Side-chain changes in a nanobody against yeast YOR238W

The target was YOR238W, an uncharacterized protein from Saccharomyces cerevisiae: MDEKVELILVPCHSIWKSSSHPSDNSVNLGQLPEYWHLAPFQYEGNDHLAFIKHGLTAIKLLLQRFDTATVIFSGSQTKKEAGAISEAQSYYFLFEKLIRYVMSNDNIDVPNFDNELRLLLKEVKNLLSSQNVNVDELFYGGSITTEEFSLDSFDNLIYSIYRFEEVNKKFPQKITIIGFAFKMPRFISCHAKAIDYPQSNITYIGIDPKPANYNQTQLSKYYDDLVQMEDKNALSLFSSDWYATKDRLLTKKRSRNPFNRTAPYAQNIFCKENGKRIEGIEDDEEYFETKIKCKMPWSSPRQ

The starting binder was a nanobody (VHH): QLQLVESGGGLVQAGGSLRLSCTASGSWYAMPWFRQGPGKEREFVAYISRSGDRTYYADSVKGRFTISRDNAKNTLYLQMNSLKSEDTAVYYCAAEDMHFSSMMVWGKGTRVTVSS

Backbone model:
């Protein structure tokens, strides 16, 4: 019916625990860190609130572009302690619950949401109401879906492109990524370039974590540490291992796959015939020049 | 190779205090405390930054527990005051050795029992 041309990509970073309930009869809307399977560093930044901001921002954009965009939450079954549920599916469940909560309640002042998140939730509620949105159509009509095989940020991009094609029968002409602002360089300057996706057709909306109760000096040090860790442990590694097929990035990828998931995207050139990933690319620039450049369905035409 | 060894657990009466220690080999980015009570999931307790100038506490322990570190001894501490029966658990230190979203290394744990 509508021609979908834009991928709105939300890389996921954790698994929401839908069965967690506080004893005080409040509702679990992801607002507390114990409602998530968080890594230790994610507690300091209140990262769980950023996850909610990312998804609500994606839904806000979808409501403004409903006829032409598809939202994809992207992330695999990465936590053994969470069982066989993916990050992406847990986000999907959470945001459906949150949107239905917003539509069913006049007072949407969720305890433990920060001010930015409360304002964003109100904006989303206003859009839902003013457009008379059918929530069943929003979530079950194909406008929001999941990509559940990604094990790193490179996968988030390339697998979501193929998932978009699987759902819409065409590759996206435009991509909007909504994630942490400190991760933007790896997506734009590494991943998008490595797959020859046109720079003019990809946009990044960044929303960083926000620690509570820090003075300005502590806050500055927190963000400095965040950027230094990103550079040391991700950006610099992807700069010399574009497709995450070697050494540290490959080890990290393998550790995120406790349930041995294999992606089903048969046309993906980064996967072998048996569904396993390509490993051990020795010369990434040569691989790009010979296999990727001007050869992807989304590549710009050569003149 | 990162290894973690906890110590300092034991039996204590409600209202009492204990100090847990965790000694690490190797480098790490973050080194939090977790605990697992009887029949419960493992839960976050406290975190301290590498520089030691930023801390974060679970609400259930805020004001009663203090996390600290001694970088010269490569040791993490958890001072637990005003203990309650609800604090009975096996306490684990953990370490994130490379990336804030990367692998966790866990100690064997040290048992704390708070009697009423």
């Amino acid at each position: 019916m509508d021609e979908k041309v834009e991928l709105i990509l939300v890389p996921c970073h954790s698994i929401w625990k839908s069965s967690s309930h506080p004893s005080d009869n409040s509702v679990n809307l992801g607002q507390l860190p114990e409602y998530w399977h968080l890594a230790p560093f994610q507690y300091e930044g209140n990262d769980h609130l950023a996850f909610i901001k990312h998804g609500l921002t994606a839904i806000k954009l979808l409501l403004q572009r409903f006829d032409t965009a598809t939202v994809i939450f992207s992330g695999s079954q990465t936590k053994k302690e969470a069982g066989a549920i993916s990050e992406a599916q847990s986000y999907y469940f959470l945001f459906e619950k949150l949107i239905r909560y917003v539509m069913s309640n006049d007072n949407i002042d969720v305890p433990n949401f920060d001010n930015e998140l409360r304002l964003l939730l109100k904006e989303v509620k206003n859009l839902l109401s003013s457009q008379n949105v059918n929530v069943d159509e929003l979530f079950y009509g194909g406008s929001i879906t999941t990509e559940e095989f990604s094990l790193d940020s490179f996968d988030n991009l390339i697998y979501s492109i193929y998932r978009f094609e699987e759902v819409n029968k065409k590759f996206p002409q435009k991509i909007t990524i909504i994630g942490f602002a400190f991760k933007m360089p790896r997506f734009i300057s590494c991943h998008a370039k490595a797959i020859d996706y046109p720079q003019s057709n990809i946009t990044y909306i960044g929303i960083d974590p926000k620690p509570a109760n820090y003075n300005q000096t502590q806050l500055s040090k927190y963000y400095d540490d965040l950027v230094q860790m990103e550079d040391k442990n991700a950006l610099s590694l992807f700069s010399s291992d574009w497709y995450a097929t070697k050494d540290r990035l490959l080890t990290k990828k393998r550790s995120r796959n406790p349930f041995n998931r294999t992606a089903p995207y048969a046309q993906n050139i980064f996967c072998k015939e048996n569904g396993k990933r390509i490993e051990g690319i020795e010369d990434d620039e040569e691989y790009f020049e010979t296999k990727i450049k001007c050869k992807m369905p989304w590549s710009s035409p050569r003149q | 190779q990162l290894q973690l060894v906890e110590s300092g657990g034991g039996l204590v009466q409600a209202g009492g205090s204990l100090r847990l220690s965790c000694t690490a080999s190797g480098s790490w980015y973050a080194m939090p405390w977790f605990r697992q009570g009887p029949g419960k999931e493992r839960e976050f307790v406290a975190y301290i930054s590498r520089s030691g100038d930023r801390t974060y506490y679970a609400d259930s322990v805020k004001g009663r527990f203090t996390i600290s570190r001694d970088n010269a001894k490569n040791t993490l501490y958890l001072q637990m005051n005003s203990l309650k029966s609800e604090d009975t658990a096996v306490y684990y230190c953990a370490a994130e050795d490379m990336h804030f979203s990367s692998m966790m290394v866990w100690g064997k744990g040290t048992r704390v029992t708070v009697s009423s």

The site on the target was mostly helical. It offered nonpolar surface at Pro40, Phe41, Tyr43, Tyr222 and Met229, acidic groups at Glu44 and Asp225, and basic groups at Lys252 and Arg256. Numbering runs sequentially along each chain, without an antibody scheme. All structures and binding outcomes here were computed, and none was measured. Each design was built on the current lead, initially the starting nanobody, and compared with it.

The first design put aspartate in place of Trp28, proline in place of Met98 and aspartate in place of Ser101. Predicted affinity improved, and it became the current lead. Binder Ser101 had hydrogen-bonded to target Arg256, and the negatively charged aspartate made this a salt bridge. Binder Pro98 only grazed the target and position 28 had no stable contact, but no single change could be credited.

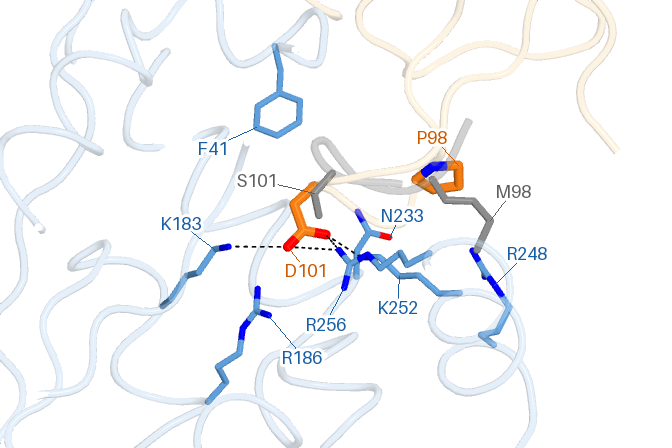
Aspartate in place of Ser101 and proline in place of Met98 near target Arg248 and Arg256, with old side chains gray, new ones orange and target residues blue. These views use one predicted model apiece and draw its polar contacts as dashes; the discussion ignores those that don't recur across predictions.

Once glycine stood in place of Asp53 and leucine in place of Thr55, predicted affinity was far lower. Binder Asp53 had formed a salt bridge with target Lys221 and a backbone hydrogen bond to target Gln218, while binder Thr55 had brushed target Tyr214. No reliable pose emerged, perhaps because of the lost charge, glycine's flexibility or leucine's bulk.

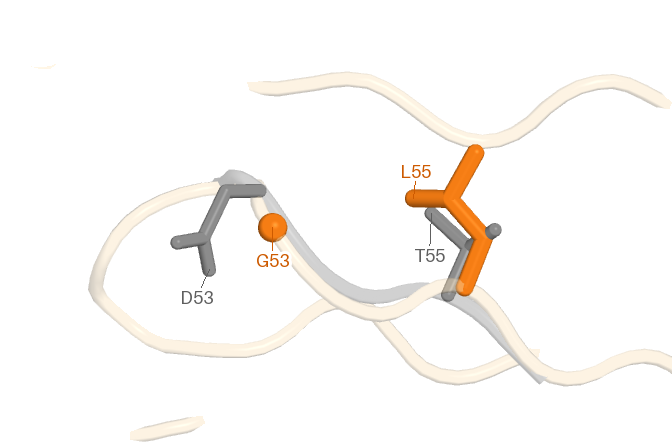
Glycine in place of Asp53 and leucine in place of Thr55, with the old binder overlaid on the new pose.

With histidine in place of Arg54, the binder was expected to fall far short of the current lead. The arginine had made salt bridges with target Glu44 and Asp225 and lain against target Tyr214, Gln218 and Tyr222. Histidine is shorter and mostly uncharged, which may explain why this complex could not be modelled with confidence.

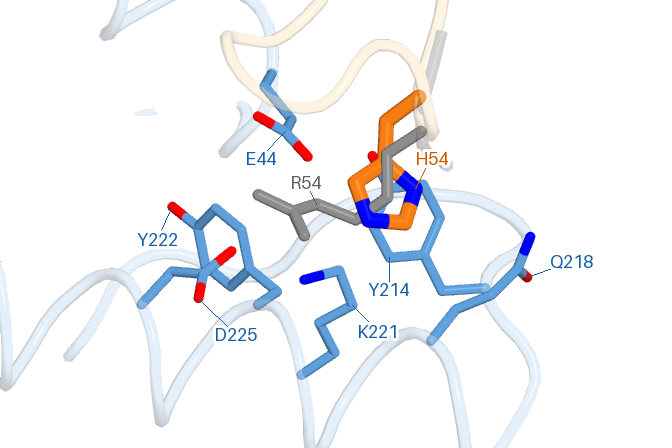
Histidine in place of Arg54, with target Glu44, Tyr222 and Asp225.

Predicted affinity for methionine in place of Asp101 was essentially unaltered, and aspartate stayed. The salt bridge to target Arg256 gave way to packing against target Asn233. The binder also shifted, bringing its Tyr29 onto target Met229 and Asn233, which may have offset the loss.

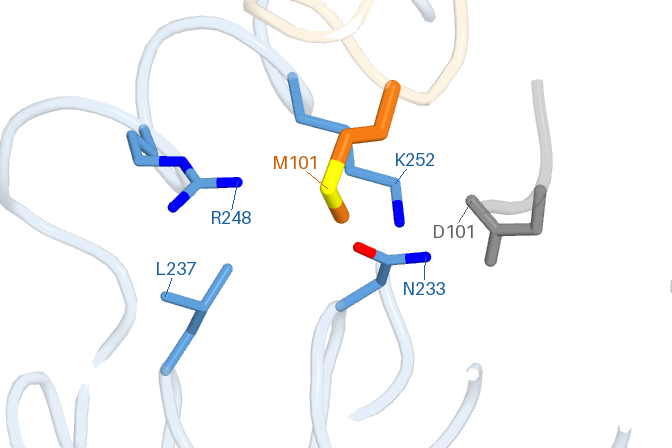
Methionine in place of Asp101, overlaid near target Asn233, Leu237 and Lys252.

Once lysine was in place of Arg54, modelled affinity dropped steeply, and again no dependable pose appeared. Lysine kept the positive charge, so charge alone seemed insufficient. Together with the histidine result, this suggested that spanning target Glu44 and Asp225 took arginine's reach and its broad guanidinium group, which donates hydrogen bonds in several directions.

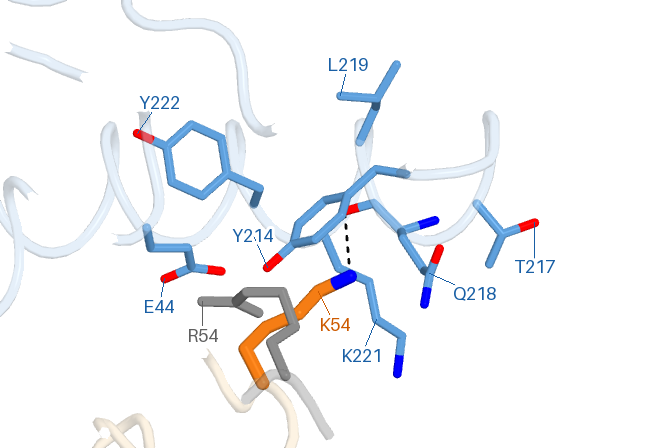
Lysine in place of Arg54, with target Glu44, Tyr214 and Tyr222.

With serine in place of Tyr56 and methionine in place of Asp97, the binder was predicted to underperform the current lead. Its Tyr56 ring had rested on target Tyr43, a contact the small serine did not keep. Position 97 had no consistent partner either way, so lost aromatic packing was a plausible cause, though not an isolated one.

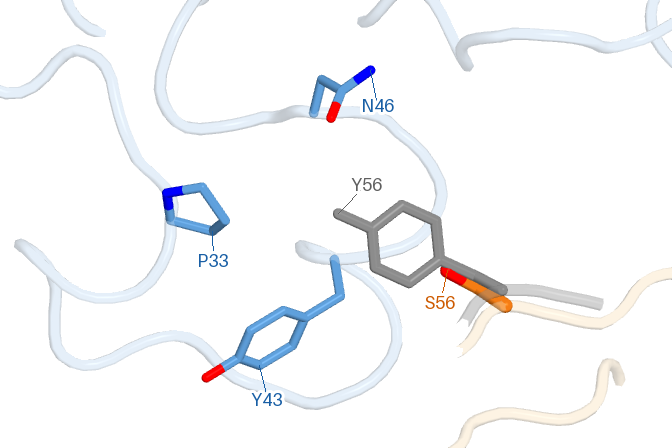
Serine in place of Tyr56, with target Pro33, Tyr43 and Asn46.

For glycine in place of Pro32 and glutamate in place of Asp97, predicted affinity improved, and both were carried forward. The contacts did not explain why. Neither new residue held a steady contact, and the proline's packing against target Pro40 disappeared, although binder Met104 now reached target Ala39.

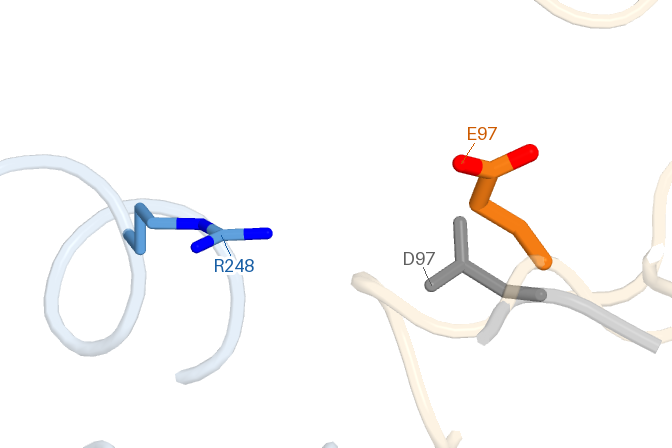
Glutamate in place of Asp97, with target Arg248.

Once threonine was in place of Glu96, computed affinity was about the same, so glutamate remained. Both side chains lay against target Phe41, and threonine also met target Ala39. This nonpolar patch apparently had no need of an acidic partner.

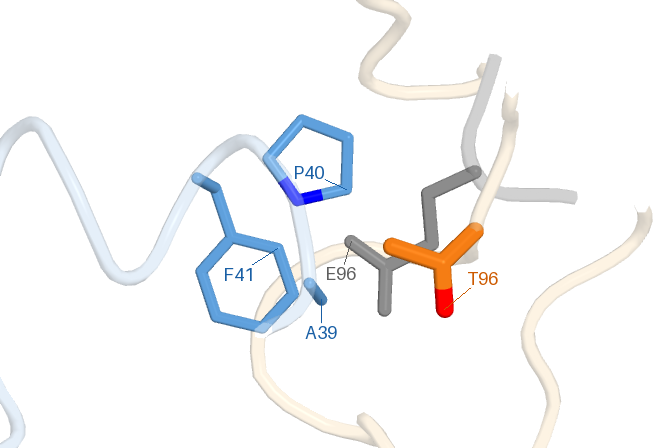
Threonine in place of Glu96, with target Ala39, Pro40 and Phe41.

With phenylalanine in place of Tyr47, the binder was expected to track the current lead closely, and the change was not kept. Removing the hydroxyl cost a hydrogen bond to target Glu44, but the ring still covered target Pro40, Phe41 and Glu44. The ring therefore seemed to matter more than the hydroxyl.

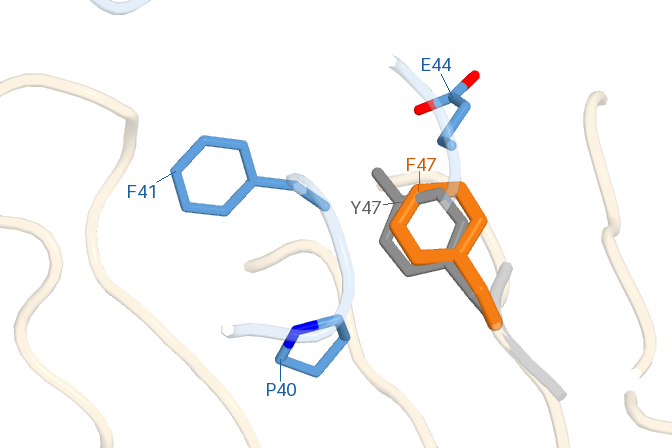
Phenylalanine in place of Tyr47, with target Pro40, Phe41 and Glu44.

Predicted affinity for glutamine in place of His99 was little altered, and histidine stayed. The histidine had no stable partner at this stage, whereas glutamine nestled among target Phe182, Leu226, Met229 and Glu230 and made a backbone hydrogen bond to target Arg186. Losses elsewhere, including the packing of binder Glu96 on target Phe41, may have cancelled these gains.

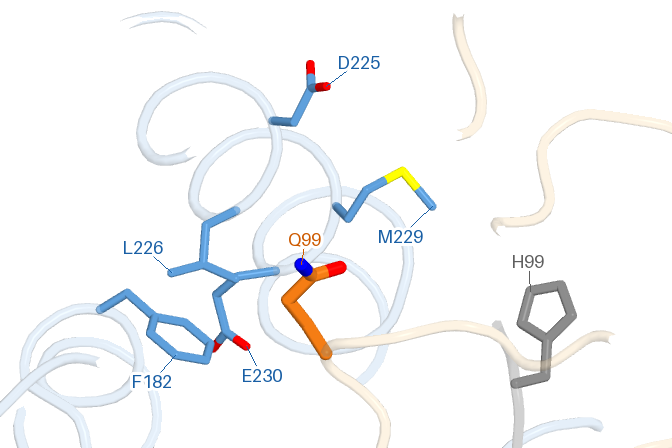
Glutamine in place of His99, overlaid near target Phe182, Leu226 and Met229.

Once arginine was in place of Gly32 and aspartate in place of Glu97, predicted affinity was far lower. The arginine pressed against target Pro40 and Phe41 and hydrogen-bonded to that proline's backbone, while position 97 remained unengaged. The pose moved, separating binder Tyr47 from those two target residues and binder Asp28 from target Lys232. Crowding by the long arginine was a likely explanation, although the aspartate may have contributed.

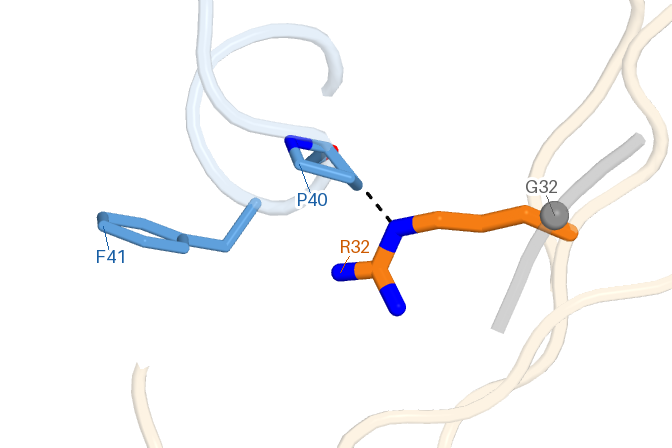
Arginine in place of Gly32, with target Pro40 and Phe41.

With alanine in place of Glu96, the binder was predicted to outbind the current lead, and replaced it. Alanine kept the contact with target Phe41, and binder Ala30 and Pro98 now settled on that ring too. Threonine had also removed the charge without a gain, so alanine's small size may have been what allowed a closer fit.

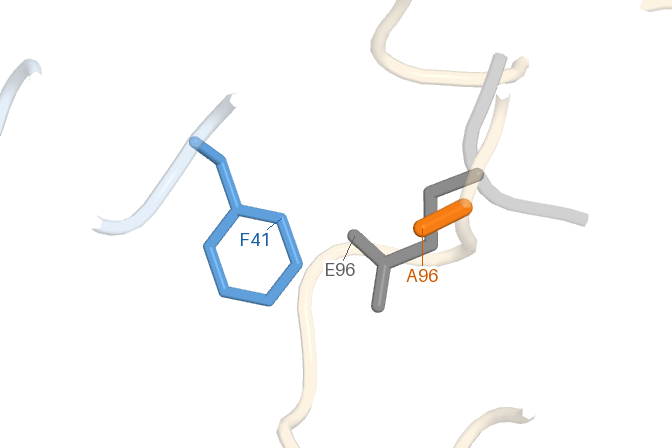
Alanine in place of Glu96, with target Phe41.

For leucine in place of Gly32, valine in place of Glu97 and methionine in place of His99, predicted affinity was severely compromised. In the current lead, binder Glu97 formed salt bridges with target Arg248 and Lys252, which valine could not make. Leucine lay against target Pro40, position 99 traded target Phe182 for Arg248, and the pose shifted. Lost charge pairing and added bulk at position 32 were both reasonable suspects.

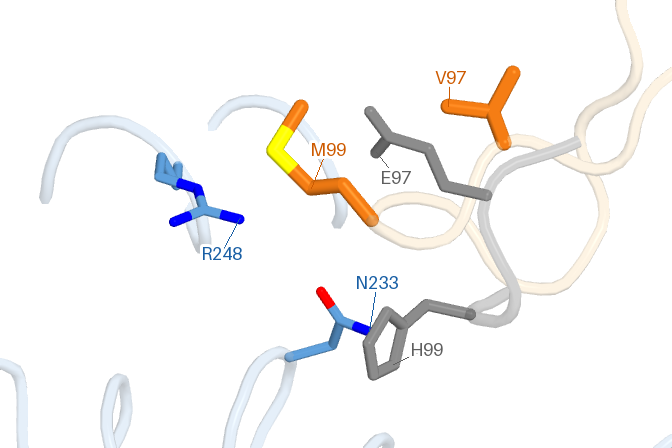
Methionine in place of His99 and valine in place of Glu97, overlaid near target Asn233 and Arg248.

Once asparagine was in place of Met103 and valine in place of Met104, modelled affinity was higher, and this became the current lead. Position 103 went from packing against target Ser255 to lightly touching target Thr78, Lys79, Ser255 and Arg256. Valine kept target Ala39 but let go of Pro40. The shorter side chains may have helped their neighbours settle, since binder Asp101 gained a salt bridge with target Arg256 and binder His99 reached target Tyr222.

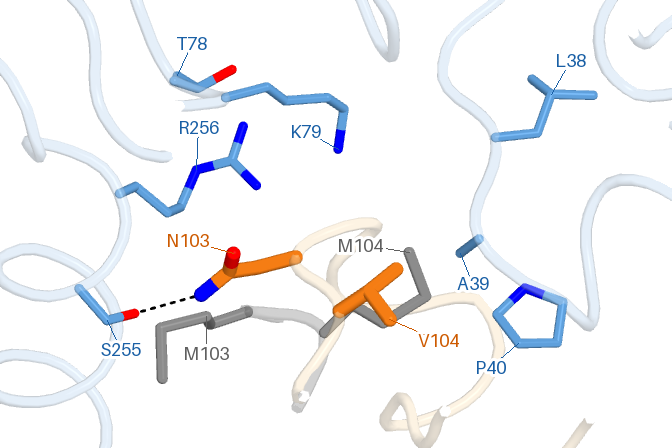
Asparagine in place of Met103 and valine in place of Met104, with target Ala39, Lys79 and Ser255.

With lysine in place of Ala30 and tyrosine in place of His99, the binder was expected to underperform the current lead. Lysine gained a salt bridge with target Asp225. However, the larger tyrosine left the histidine's niche among target Phe41, Phe182, Tyr222 and Leu226 for a spot by target Leu237 and Arg248, and binder Glu97 lost its salt bridge with target Lys252. These losses probably outweighed the new contacts.

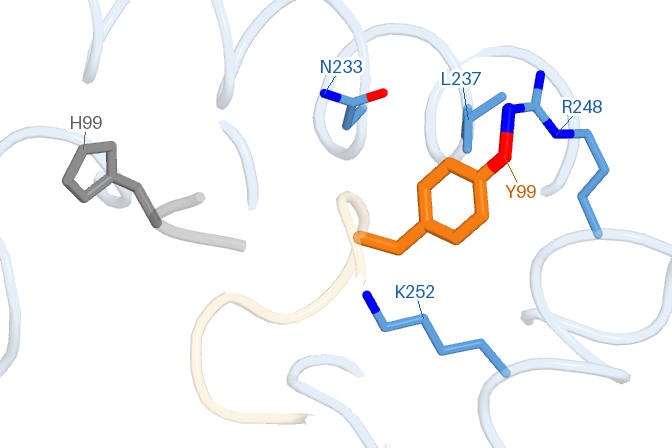
Tyrosine in place of His99, overlaid near target Leu237, Arg248 and Lys252.

Predicted affinity for glutamate in place of Asp101 and tryptophan in place of Ser102 was roughly unaltered, and neither was kept. Position 101 exchanged salt bridges with target Lys252 and Arg256 for one with target Arg186. Serine's hydrogen bonds to target His13 and Lys79 gave way to tryptophan packing across target Leu38, Ala39, Phe41, Gln42 and Lys79, apparently an even trade overall.

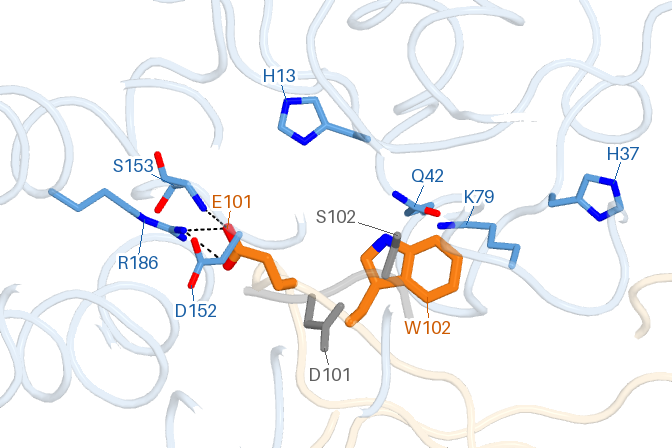
Tryptophan in place of Ser102 and glutamate in place of Asp101, with target Gln42, Lys79 and Arg186.

The best design carried Asp28, Gly32, Ala96, Glu97, Pro98, Asp101, Asn103 and Val104, and was predicted, in a confident pose, to bind far better than the start: QLQLVESGGGLVQAGGSLRLSCTASGSDYAMGWFRQGPGKEREFVAYISRSGDRTYYADSVKGRFTISRDNAKNTLYLQMNSLKSEDTAVYYCAAAEPHFDSNVVWGKGTRVTVSS

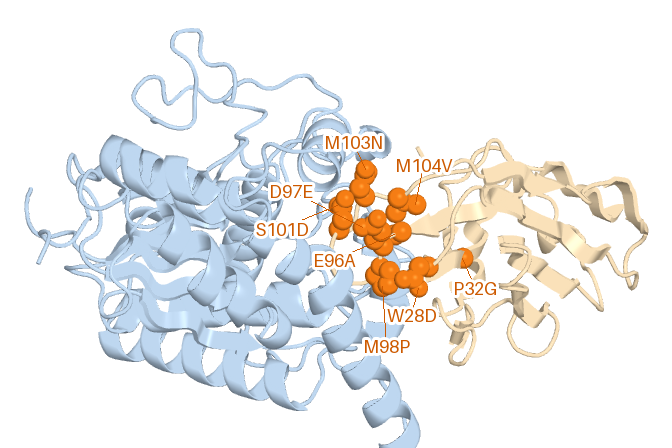
The whole final complex, with the target pale blue, the binder pale orange and side chains that differ from the start as orange spheres.

The predictions most clearly favored arginine at binder position 54, spanning target Glu44 and Asp225, where neither lysine nor histidine served. They also favored aromatic rings at binder positions 47 and 56 against the target stretch from Pro40 to Glu44, and a small alanine at 96 beside target Phe41. On the weaker evidence of combined changes, they favored glycine at 32, glutamate at 97 facing target Lys252, and shorter side chains than methionine at 103 and 104. Aspartate at 101 suited the target's basic patch but was replaceable, and position 99 accepted histidine or glutamine. The predictions went against designs that added bulk at 32, put tyrosine or methionine at 99, or gave up binder Asp53 or Tyr56, although each of those changes came with others.